The binder covered a broad surface of a GNAT family N-acetyltransferase from the Terrabacteria group, taking in a helix near the start of the target chain, several strands and the loops around them. It was a helical minibinder of 88 residues that made most of its contacts through its second and fourth helices and a glycine-rich C-terminal tail.

The target sequence was: MEDLRVRVATPADGEVIAAVLTASWGGTLMVGHSTVYDALELPALLAERDSEVVGLLTYALGRDGLEVVTLDATVPRIGVGSALLAAAADTARDAGAERVWLVTTNDNLDALRFYQRRGMRIVDVSPGAVDAARSLKPSIPATGAYGIPLHDEITLELRL

The starting binder sequence was: SRIYRIYGEIFDFYLERKDYSSAMKTIRAFRLAAGDSPESRRFIADKIAEAAAAYEAATDEGDRDDLRDLLNLLYRLQYGGYGQPGTD

The predicted pose of the binder on its target:
């Protein structure tokens, strides 16, 4: 059994966070719902196993709640994503936020399964939002996971 | 360039042997070594095609689960940071 722990990132973690973001996302800039974040500048939670970073969650706190901007379990299916999401919910409660929320895309069936099984619900669909984003960032592909045409944003929410 | 050939050969070796954990580590190392470019995006697209073919051919549930994890990493890299939170 692996001992996972989640901790709050500090400025000393900047290099490891940048490496994880680059290795998993190709860079630190994250786009969605007409917003651009530099995830390296966001508050973050780190999952560790035996002093090795095995996961990262970056988030933005605002009046609309805590938004999960990135969630990366670099070792799959040992509970890292669940631990990070639970820690984000605790962080949101401590800050007085009323929800944890995120945006994914219409092709990301695995994310839809993962988050819904953990109590998140679909609260909005923005048809064509990916098409609009592609006009600004042409490198966004036309076809996504499972061969599904990539078009739409889906917002999921956990009320706290 | 030699980066694409070397990383491609290493990835293909691990994929053929069903060492999906090492294949994923190879892709993460590739991304750290290579910047975003049309060539690197083409490399990722090629590896998506290879992993997807392996997924379609696989009958073992464990293999399919591991290939799904690999494909999700590759898709995240292809999207270039567009709102794609990971999974467990």
């Amino acid at each position: 059994m692996e001992d996972l722990r989640v901790r709050v990132a500090t400025p000393a973690d900047g290099e490891v966070i940048a490496a994880v973001l680059t290795a998993s996302w190709g860079g630190t800039l994250m786009v969605g719902h007409s917003t651009v974040y530099d995830a390296l500048e966001l508050p973050a939670l780190l999952a560790e196993r035996d002093s090795e970073v095995v996961g990262l969650l970056t988030y933005a706190l605002g009046r609309d709640g805590l938004e999960v901007v990135t969630l990366d379990a670099t070792v799959p299916r040992i509970g890292v994503g669940s631990a990070l999401l639970a820690a984000a919910a605790d962080t949101a409660r401590d800050a007085g936020a009323e929800r944890v929320w995120l945006v994914t895309t219409n092709d990301n069936l695995d994310a839809l399964r993962f988050y819904q099984r953990r109590g998140m619900r679909i609260v909005d669909v923005s048809p064509g939002a990916v098409d609009a984003a592609r006009s600004l960032k042409p490198s966004i592909p036309a076809t996504g996971a499972y061969g599904i045409p990539l078009h739409d944003e889906i917002t999921l929410e956990l009320r706290l | 360039s030699r980066i694409y050939r070397i990383y491609g050969e290493i990835f293909d070796f691990y994929l053929e042997r069903k060492d999906y954990s090492s294949a994923m580590k190879t892709i993460r190392a590739f991304r750290l070594a290579a910047g975003d470019s049309p060539e690197s995006r083409r490399f990722i697209a090629d590896k998506i095609a290879e992993a997807a073919a392996a997924y379609e051919a696989a009958t073992d549930e464990g293999d399919r689960d591991d290939l799904r994890d690999l494909l999700n990493l590759l898709y995240r890299l292809q999207y270039g940071g567009y709102g794609q939170p990971g999974t467990d």

Helix 2 of the binder lay against the target helix bearing Ala19, Thr22 and Ala23. Helix 4 reached target Trp25, Asp72, Arg77 and Asp110, while the tail ran past target Val31 and Thr105 to Phe114. All structures were computed rather than measured, so every effect on binding described here is a prediction. Each trial was compared with the parent sequence, the best design up to that point.

The first trial made the substitution Gly80→Gln at the start of the binder's tail, and the predicted effect was positive. The glycine backbone had hydrogen-bonded to target Lys137, whereas glutamine in this model only grazed target Trp25, Leu29, Lys137 and Ser139. Elsewhere, binder Tyr55 gained packing against target Tyr146, but contacts made by the neighbours of position 80 were lost. These changes did not clearly explain the gain. Gln80 was carried forward.

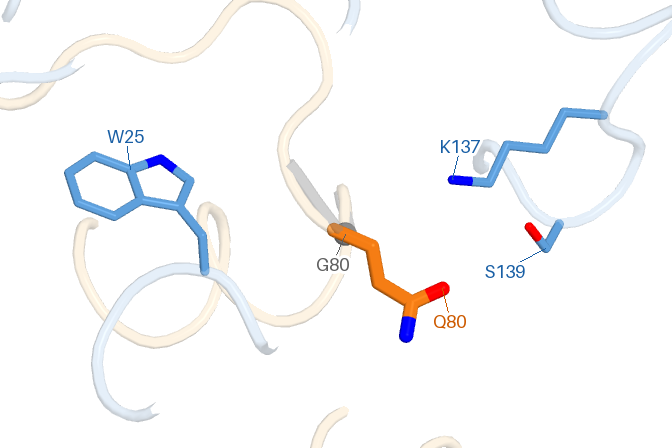
Gly80→Gln beside target Trp25, Lys137 and Ser139, with the old residue in gray, the new side chain in orange and target residues in blue. Here and below, any dashes link polar atoms that lie close in one sampled model; some don't hold up in repeat predictions, and the text doesn't count them.

Tyr75→Arg, in helix 4, had a large positive predicted effect. Tyrosine had rested against target Gly144 and Ala145, and arginine kept only the Ala145 contact. Binder Tyr79 also lost its hydrogen bond to the Ala145 backbone. A flexible, charged side chain may have suited the edge of this target loop better than an aromatic ring, although no new contact accounted for the improvement. Arg75 joined the parent sequence.

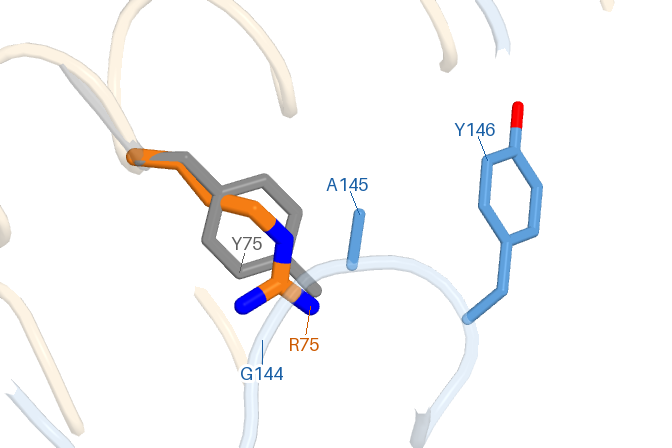
Tyr75→Arg with target Gly144, Ala145 and Tyr146.

For Gly81→Ala in the tail, the predicted effect was strongly negative. The backbone hydrogen bond with target Val31 survived, and alanine added packing against target Met30, so the contacts alone gave no reason for the loss. Glycine can adopt backbone angles that are unfavourable for other residues, and even a methyl group may have strained the tail where it paired with the target strand.

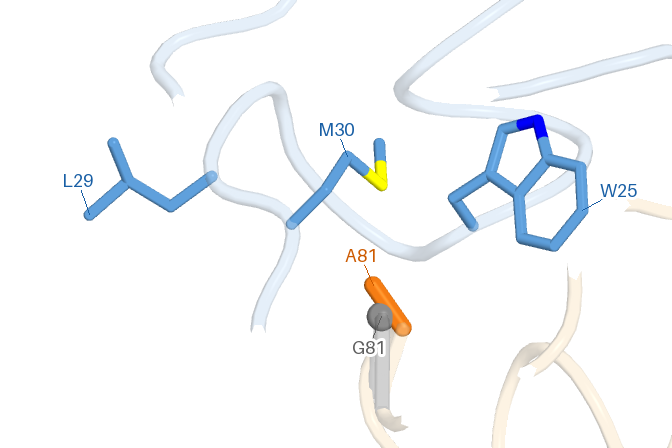
Gly81→Ala near target Trp25, Leu29 and Met30.

The substitution Asn72→Ser in helix 4 was predicted to be about neutral. Asparagine had touched and hydrogen-bonded to target Asp110, while the shorter serine made no lasting contact. New backbone hydrogen bonds from binder Asp65 and Asp88 to target Arg77 may have compensated, or the Asp110 interaction may have contributed little. The parent sequence kept Asn72.

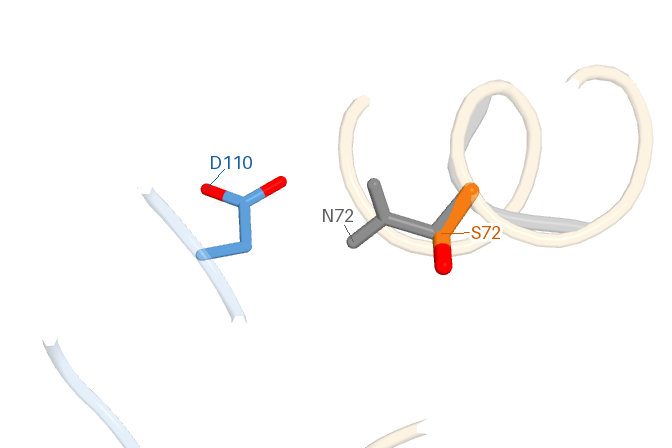
Asn72→Ser opposite target Asp110.

Pro85→Gly, further along the tail, gave a negative predicted effect. Proline had packed against target Thr104 and shared a backbone hydrogen bond with target Leu71, but glycine only brushed these residues and their surroundings. The adjacent binder Gln84 exchanged its hydrogen bonds to target Trp25, Thr105 and Asn108 for contact with target Val69. The rigid proline ring probably helped to hold this stretch in position.

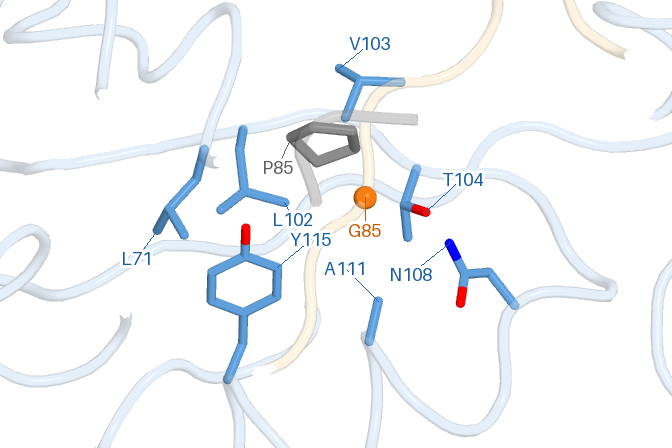
Pro85→Gly among target Leu71, Leu102, Val103, Thr104, Asn108, Ala111 and Tyr115.

The sixth trial introduced Gln80→Met, with a negative predicted effect. In the model of the current parent sequence, Gln80 hydrogen-bonded to target Ser139 and, through its backbone, to target Lys137. Methionine preserved the backbone interaction but lost the bond to Ser139. Because the side chains are similar in length, the result suggested that the polar amide of glutamine was useful here.

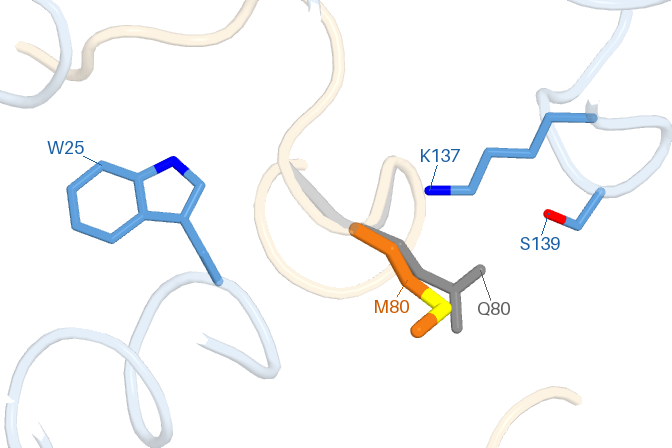
Gln80→Met with target Trp25, Lys137 and Ser139.

Arg28→Val in helix 2, Arg76→Gln in helix 4 and Gln80→Asp in the tail were tried together, and their predicted effect was strongly negative. Both arginines had formed salt bridges with target Asp72, and Arg28 had also hydrogen-bonded to target Ser24. Valine retained only packing against target Ala23, and glutamine only packing against target Trp25. Asp80 gained a salt bridge with target Lys137. Removing the positive charge around Asp72 plausibly outweighed that gain, but the trial did not separate the substitutions.

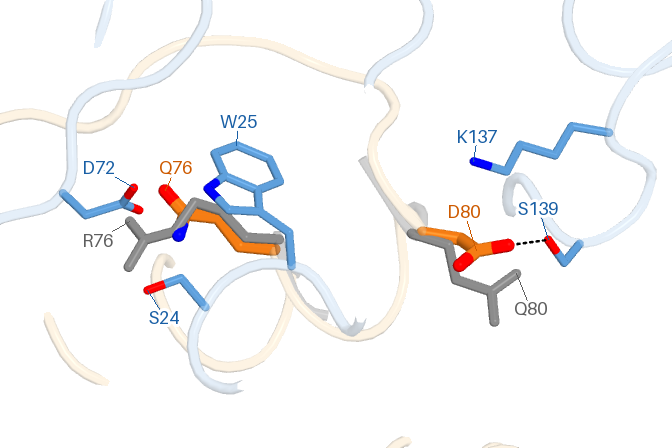
Gln80→Asp and Arg76→Gln with target Ser24, Trp25, Asp72, Lys137 and Ser139.

The next trial combined Arg28→Lys, Leu77→Lys and Tyr82→Asp, with a large negative predicted effect. Tyr82 in the tail had nestled among target Val31, Thr105, Val130, Ala133 and Ile140 and hydrogen-bonded to target Glu153. Aspartate, small and charged, was a poor chemical match for this mostly nonpolar site and made only a backbone hydrogen bond to target Trp25. The binder shifted on the target, and position 77 in helix 4 left target Ser24 and Trp25 for contacts that included a salt bridge with target Asp107. Lys28 touched only target Ala23. Loss of the aromatic packing was a likely contributor, though its share could not be isolated.

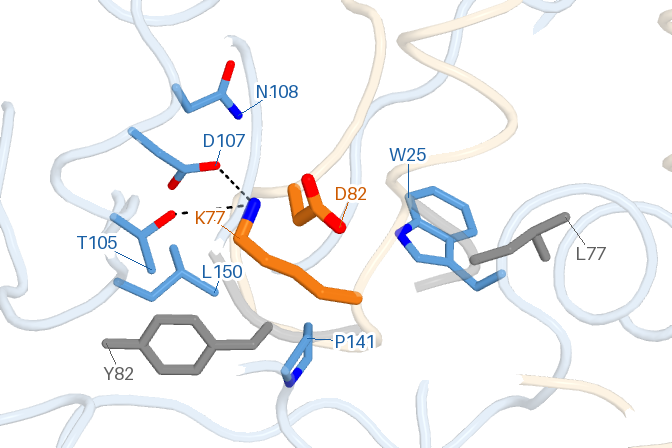
Tyr82→Asp and Leu77→Lys, with the old binder laid onto the new pose, beside target Trp25, Thr105, Asp107, Asn108, Pro141 and Leu150.

With Leu32→Trp in helix 2, the predicted effect was strongly negative. Leucine had fitted against target Ala19, Thr22 and Ala23, small residues that allow helices to approach closely. The tryptophan variant could not be placed reliably on the target, so its contacts were unknown. The indole ring may have been too bulky for this junction.

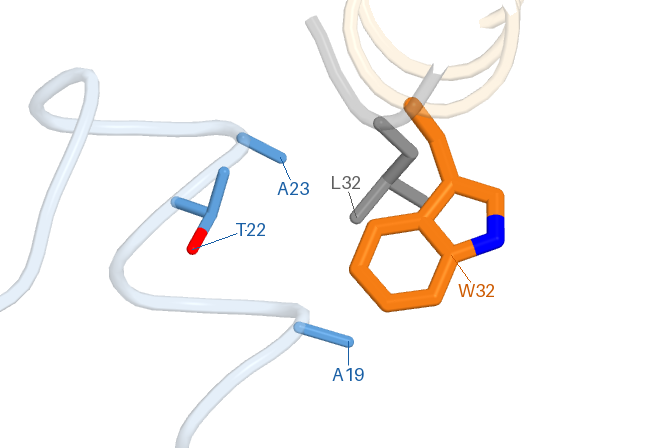
Leu32→Trp facing target Ala19, Thr22 and Ala23.

Arg28→Ser and Arg31→Ser in helix 2, together with Arg68→Thr in helix 4, produced a large negative predicted effect. Ser28 scarcely reached target Ala23 and lacked the arginine's interactions with target Ser24, Asp72 and Thr74. Salt bridges from binder Arg76 to target Asp72 and from binder Asp66 to target Arg77 also disappeared. Ser31 gained a hydrogen bond to the backbone of target Thr22, and Thr68 removed a positive charge near target Arg113, but any benefit was evidently too small. The result again pointed to Arg28 without isolating it.

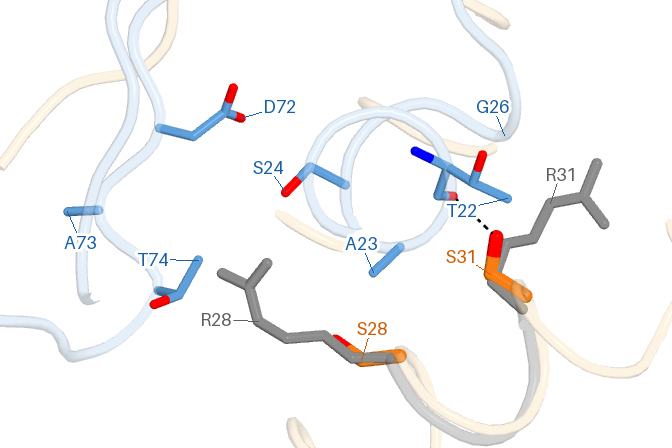
Arg28→Ser and Arg31→Ser with target Thr22, Ala23, Ser24, Gly26, Asp72, Ala73 and Thr74.

The eleventh trial made Arg76→Lys alone, and its predicted effect was negative. Like arginine, lysine lay against target Ser24 and Trp25 and formed a salt bridge with target Asp72. However, binder Arg28 lost its own bridge to Asp72, and binder Gln84 lost its backbone hydrogen bond to Trp25. Charge alone therefore seemed insufficient, perhaps because the broad guanidinium group also helped to organise nearby interactions.

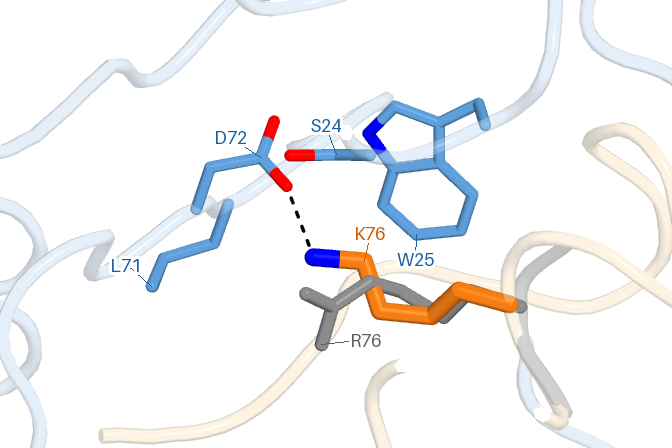
Arg76→Lys beside target Ser24, Trp25, Leu71 and Asp72.

At the same position, Arg76→Tyr also had a negative predicted effect. The ring packed against target Trp25 but offered no charge to target Asp72, and the bridge from binder Arg28 to that aspartate was again lost. Taken with the lysine result, this suggested that the site favoured both the charge and the shape of arginine.

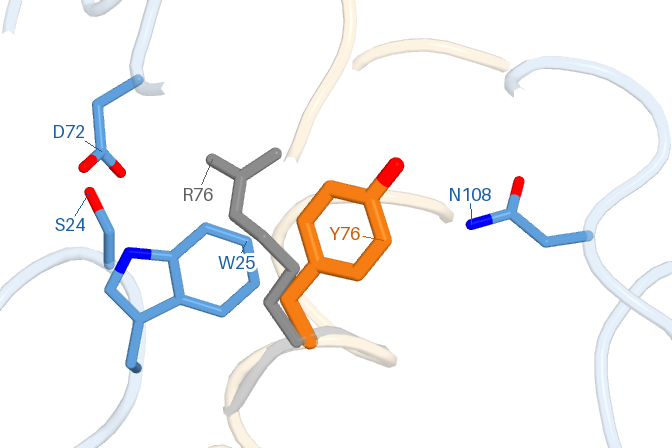
Arg76→Tyr beside target Ser24, Trp25, Asp72 and Asn108.

Arg2→Asp in helix 1, Ser21→Leu in helix 2 and Gly35→Pro in the following loop were introduced together, and the predicted effect was positive. None of the original residues had been in steady contact with the target, and of the replacements only Leu21 reached it, lightly touching Pro76. Binder Asp88 gained a backbone hydrogen bond with target Arg77. The contacts explained little, and the benefit may have arisen within the binder, since leucine favours helices and proline stiffens loops. All three substitutions were carried forward, with their separate contributions unknown.

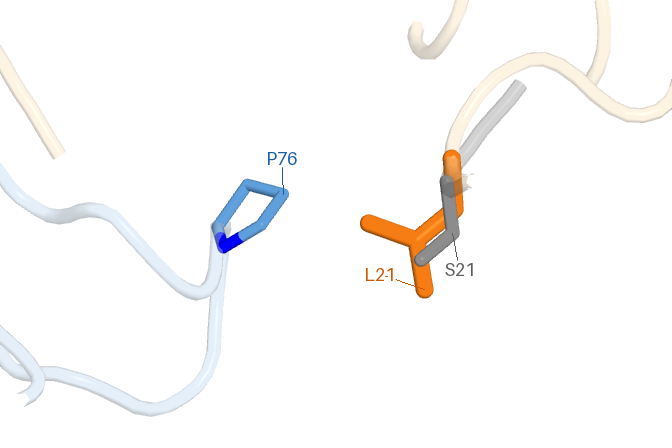
Ser21→Leu near target Pro76.

In the tail, the combination of Gln80→Gly, Gln84→Leu and Thr87→Tyr had a negative predicted effect. Glycine gave up the hydrogen bond to target Ser139, reversing an earlier favourable substitution. Leu84 packed against target Trp25 and Thr105 but could not supply the hydrogen bonds that glutamine had made to target Thr105 and Asn108. Tyr87 kept contact with target Ala111 and Phe114 and extended to Asp110, while binder Gly83 and Pro85 lost their hold on target Thr104. The added packing apparently did not make up for the lost polar interactions.

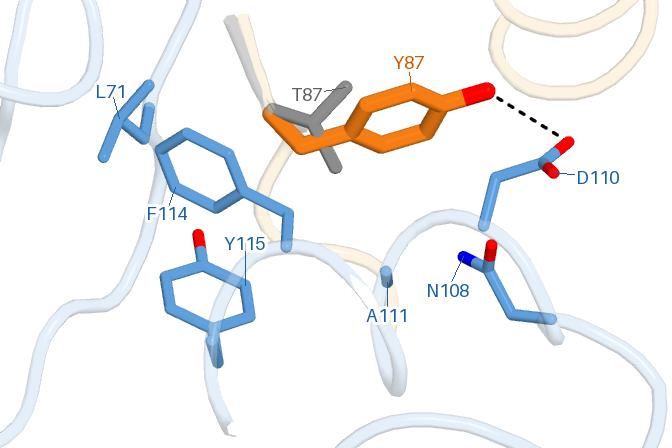
Thr87→Tyr among target Leu71, Asn108, Asp110, Ala111, Phe114 and Tyr115.

The predicted effect of Leu32→Glu in helix 2 was negative. Glutamate still touched target Ala23 but lost leucine's packing against target Ala19 and Thr22. Its methylene groups could offer some nonpolar contact, but the carboxylate probably suited this uncharged patch poorly.

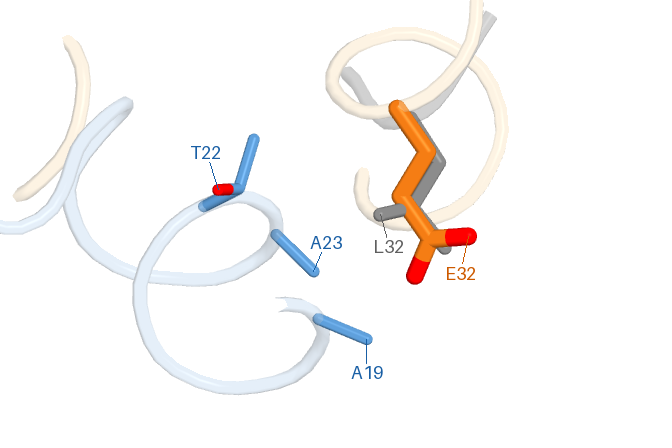
Leu32→Glu facing target Ala19, Thr22 and Ala23.

Another trial joined Ala54→Val in helix 3 to Gln84→Leu and Thr87→Tyr, and the predicted effect was negative. Position 54 had no steady target contact before or after. Leu84 lost the hydrogen bonds to target Trp25, Thr105 and Asn108, Tyr87 packed only against target Phe114, and binder Gly83 and Pro85 again lost contact with target Thr104. Since Gln80 was retained this time, the shared pair of tail substitutions was the likely cause, although neither was tested alone.

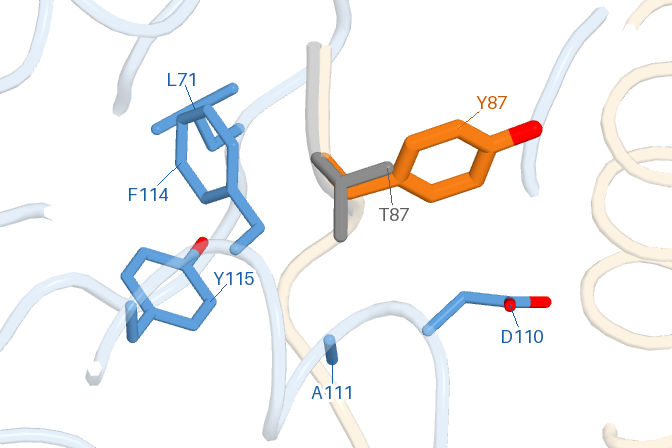
Thr87→Tyr with target Leu71, Asp110, Ala111, Phe114 and Tyr115.

Leu32→Asp gave a strongly negative predicted effect. Leucine's packing against target Ala19, Thr22 and Ala23 dwindled to a glancing contact with Thr22. Aspartate has less nonpolar surface than glutamate and is less favourable in a helix, which may explain its larger penalty. All the replacements at this position were consistent with a preference for a medium-sized hydrophobic side chain.

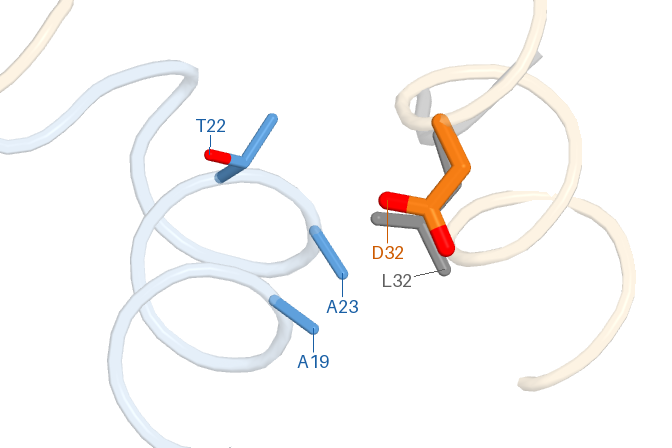
Leu32→Asp facing target Ala19, Thr22 and Ala23.

The best design overall came from the thirteenth trial and carried Arg2→Asp, Ser21→Leu, Gly35→Pro, Tyr75→Arg and Gly80→Gln. Relative to the starting binder, their combined predicted effect was strongly positive, and the interface was modelled with confidence.

The final sequence was: SDIYRIYGEIFDFYLERKDYLSAMKTIRAFRLAAPDSPESRRFIADKIAEAAAAYEAATDEGDRDDLRDLLNLLRRLQYQGYGQPGTD

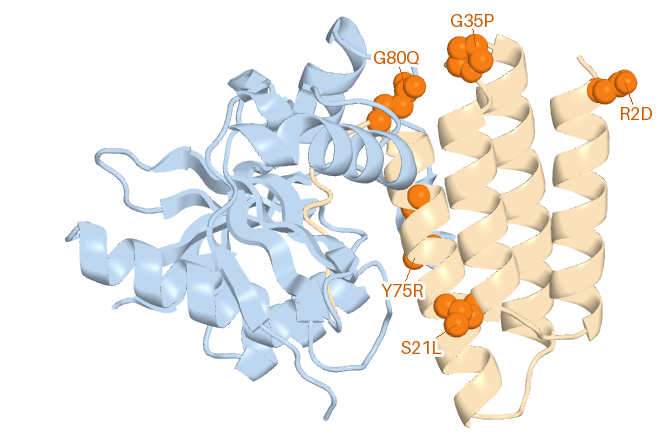
The whole final complex, with the target in pale blue, the binder in pale orange and side chains that differ from the start as orange spheres.

In the binder's helices, the predictions favoured leucine at position 32 against target Ala19, Thr22 and Ala23, and arginines at positions 28 and 76 around target Asp72. The evidence was direct for Arg76, whereas Arg28 was changed only in combinations. Arginine was much preferred to tyrosine at position 75, while position 72 tolerated serine. Asp2, Leu21 and Pro35 were favoured as a group despite making little or no contact with the target.

In the tail, the predictions favoured polar glutamine at position 80 near target Ser139, glycine at 81 against target Val31, and proline at 85 against target Thr104. Combined trials gave less direct support for aromatic Tyr82 in its largely nonpolar site, hydrogen-bonding Gln84 beside target Thr105 and Asn108, and the small Thr87. The changes to avoid, on these predictions, were bulky or acidic residues at position 32, removal of the arginines facing target Asp72, and substitutions that altered the tail's backbone preferences at 81 and 85 or traded its hydrogen bonds for hydrophobic bulk.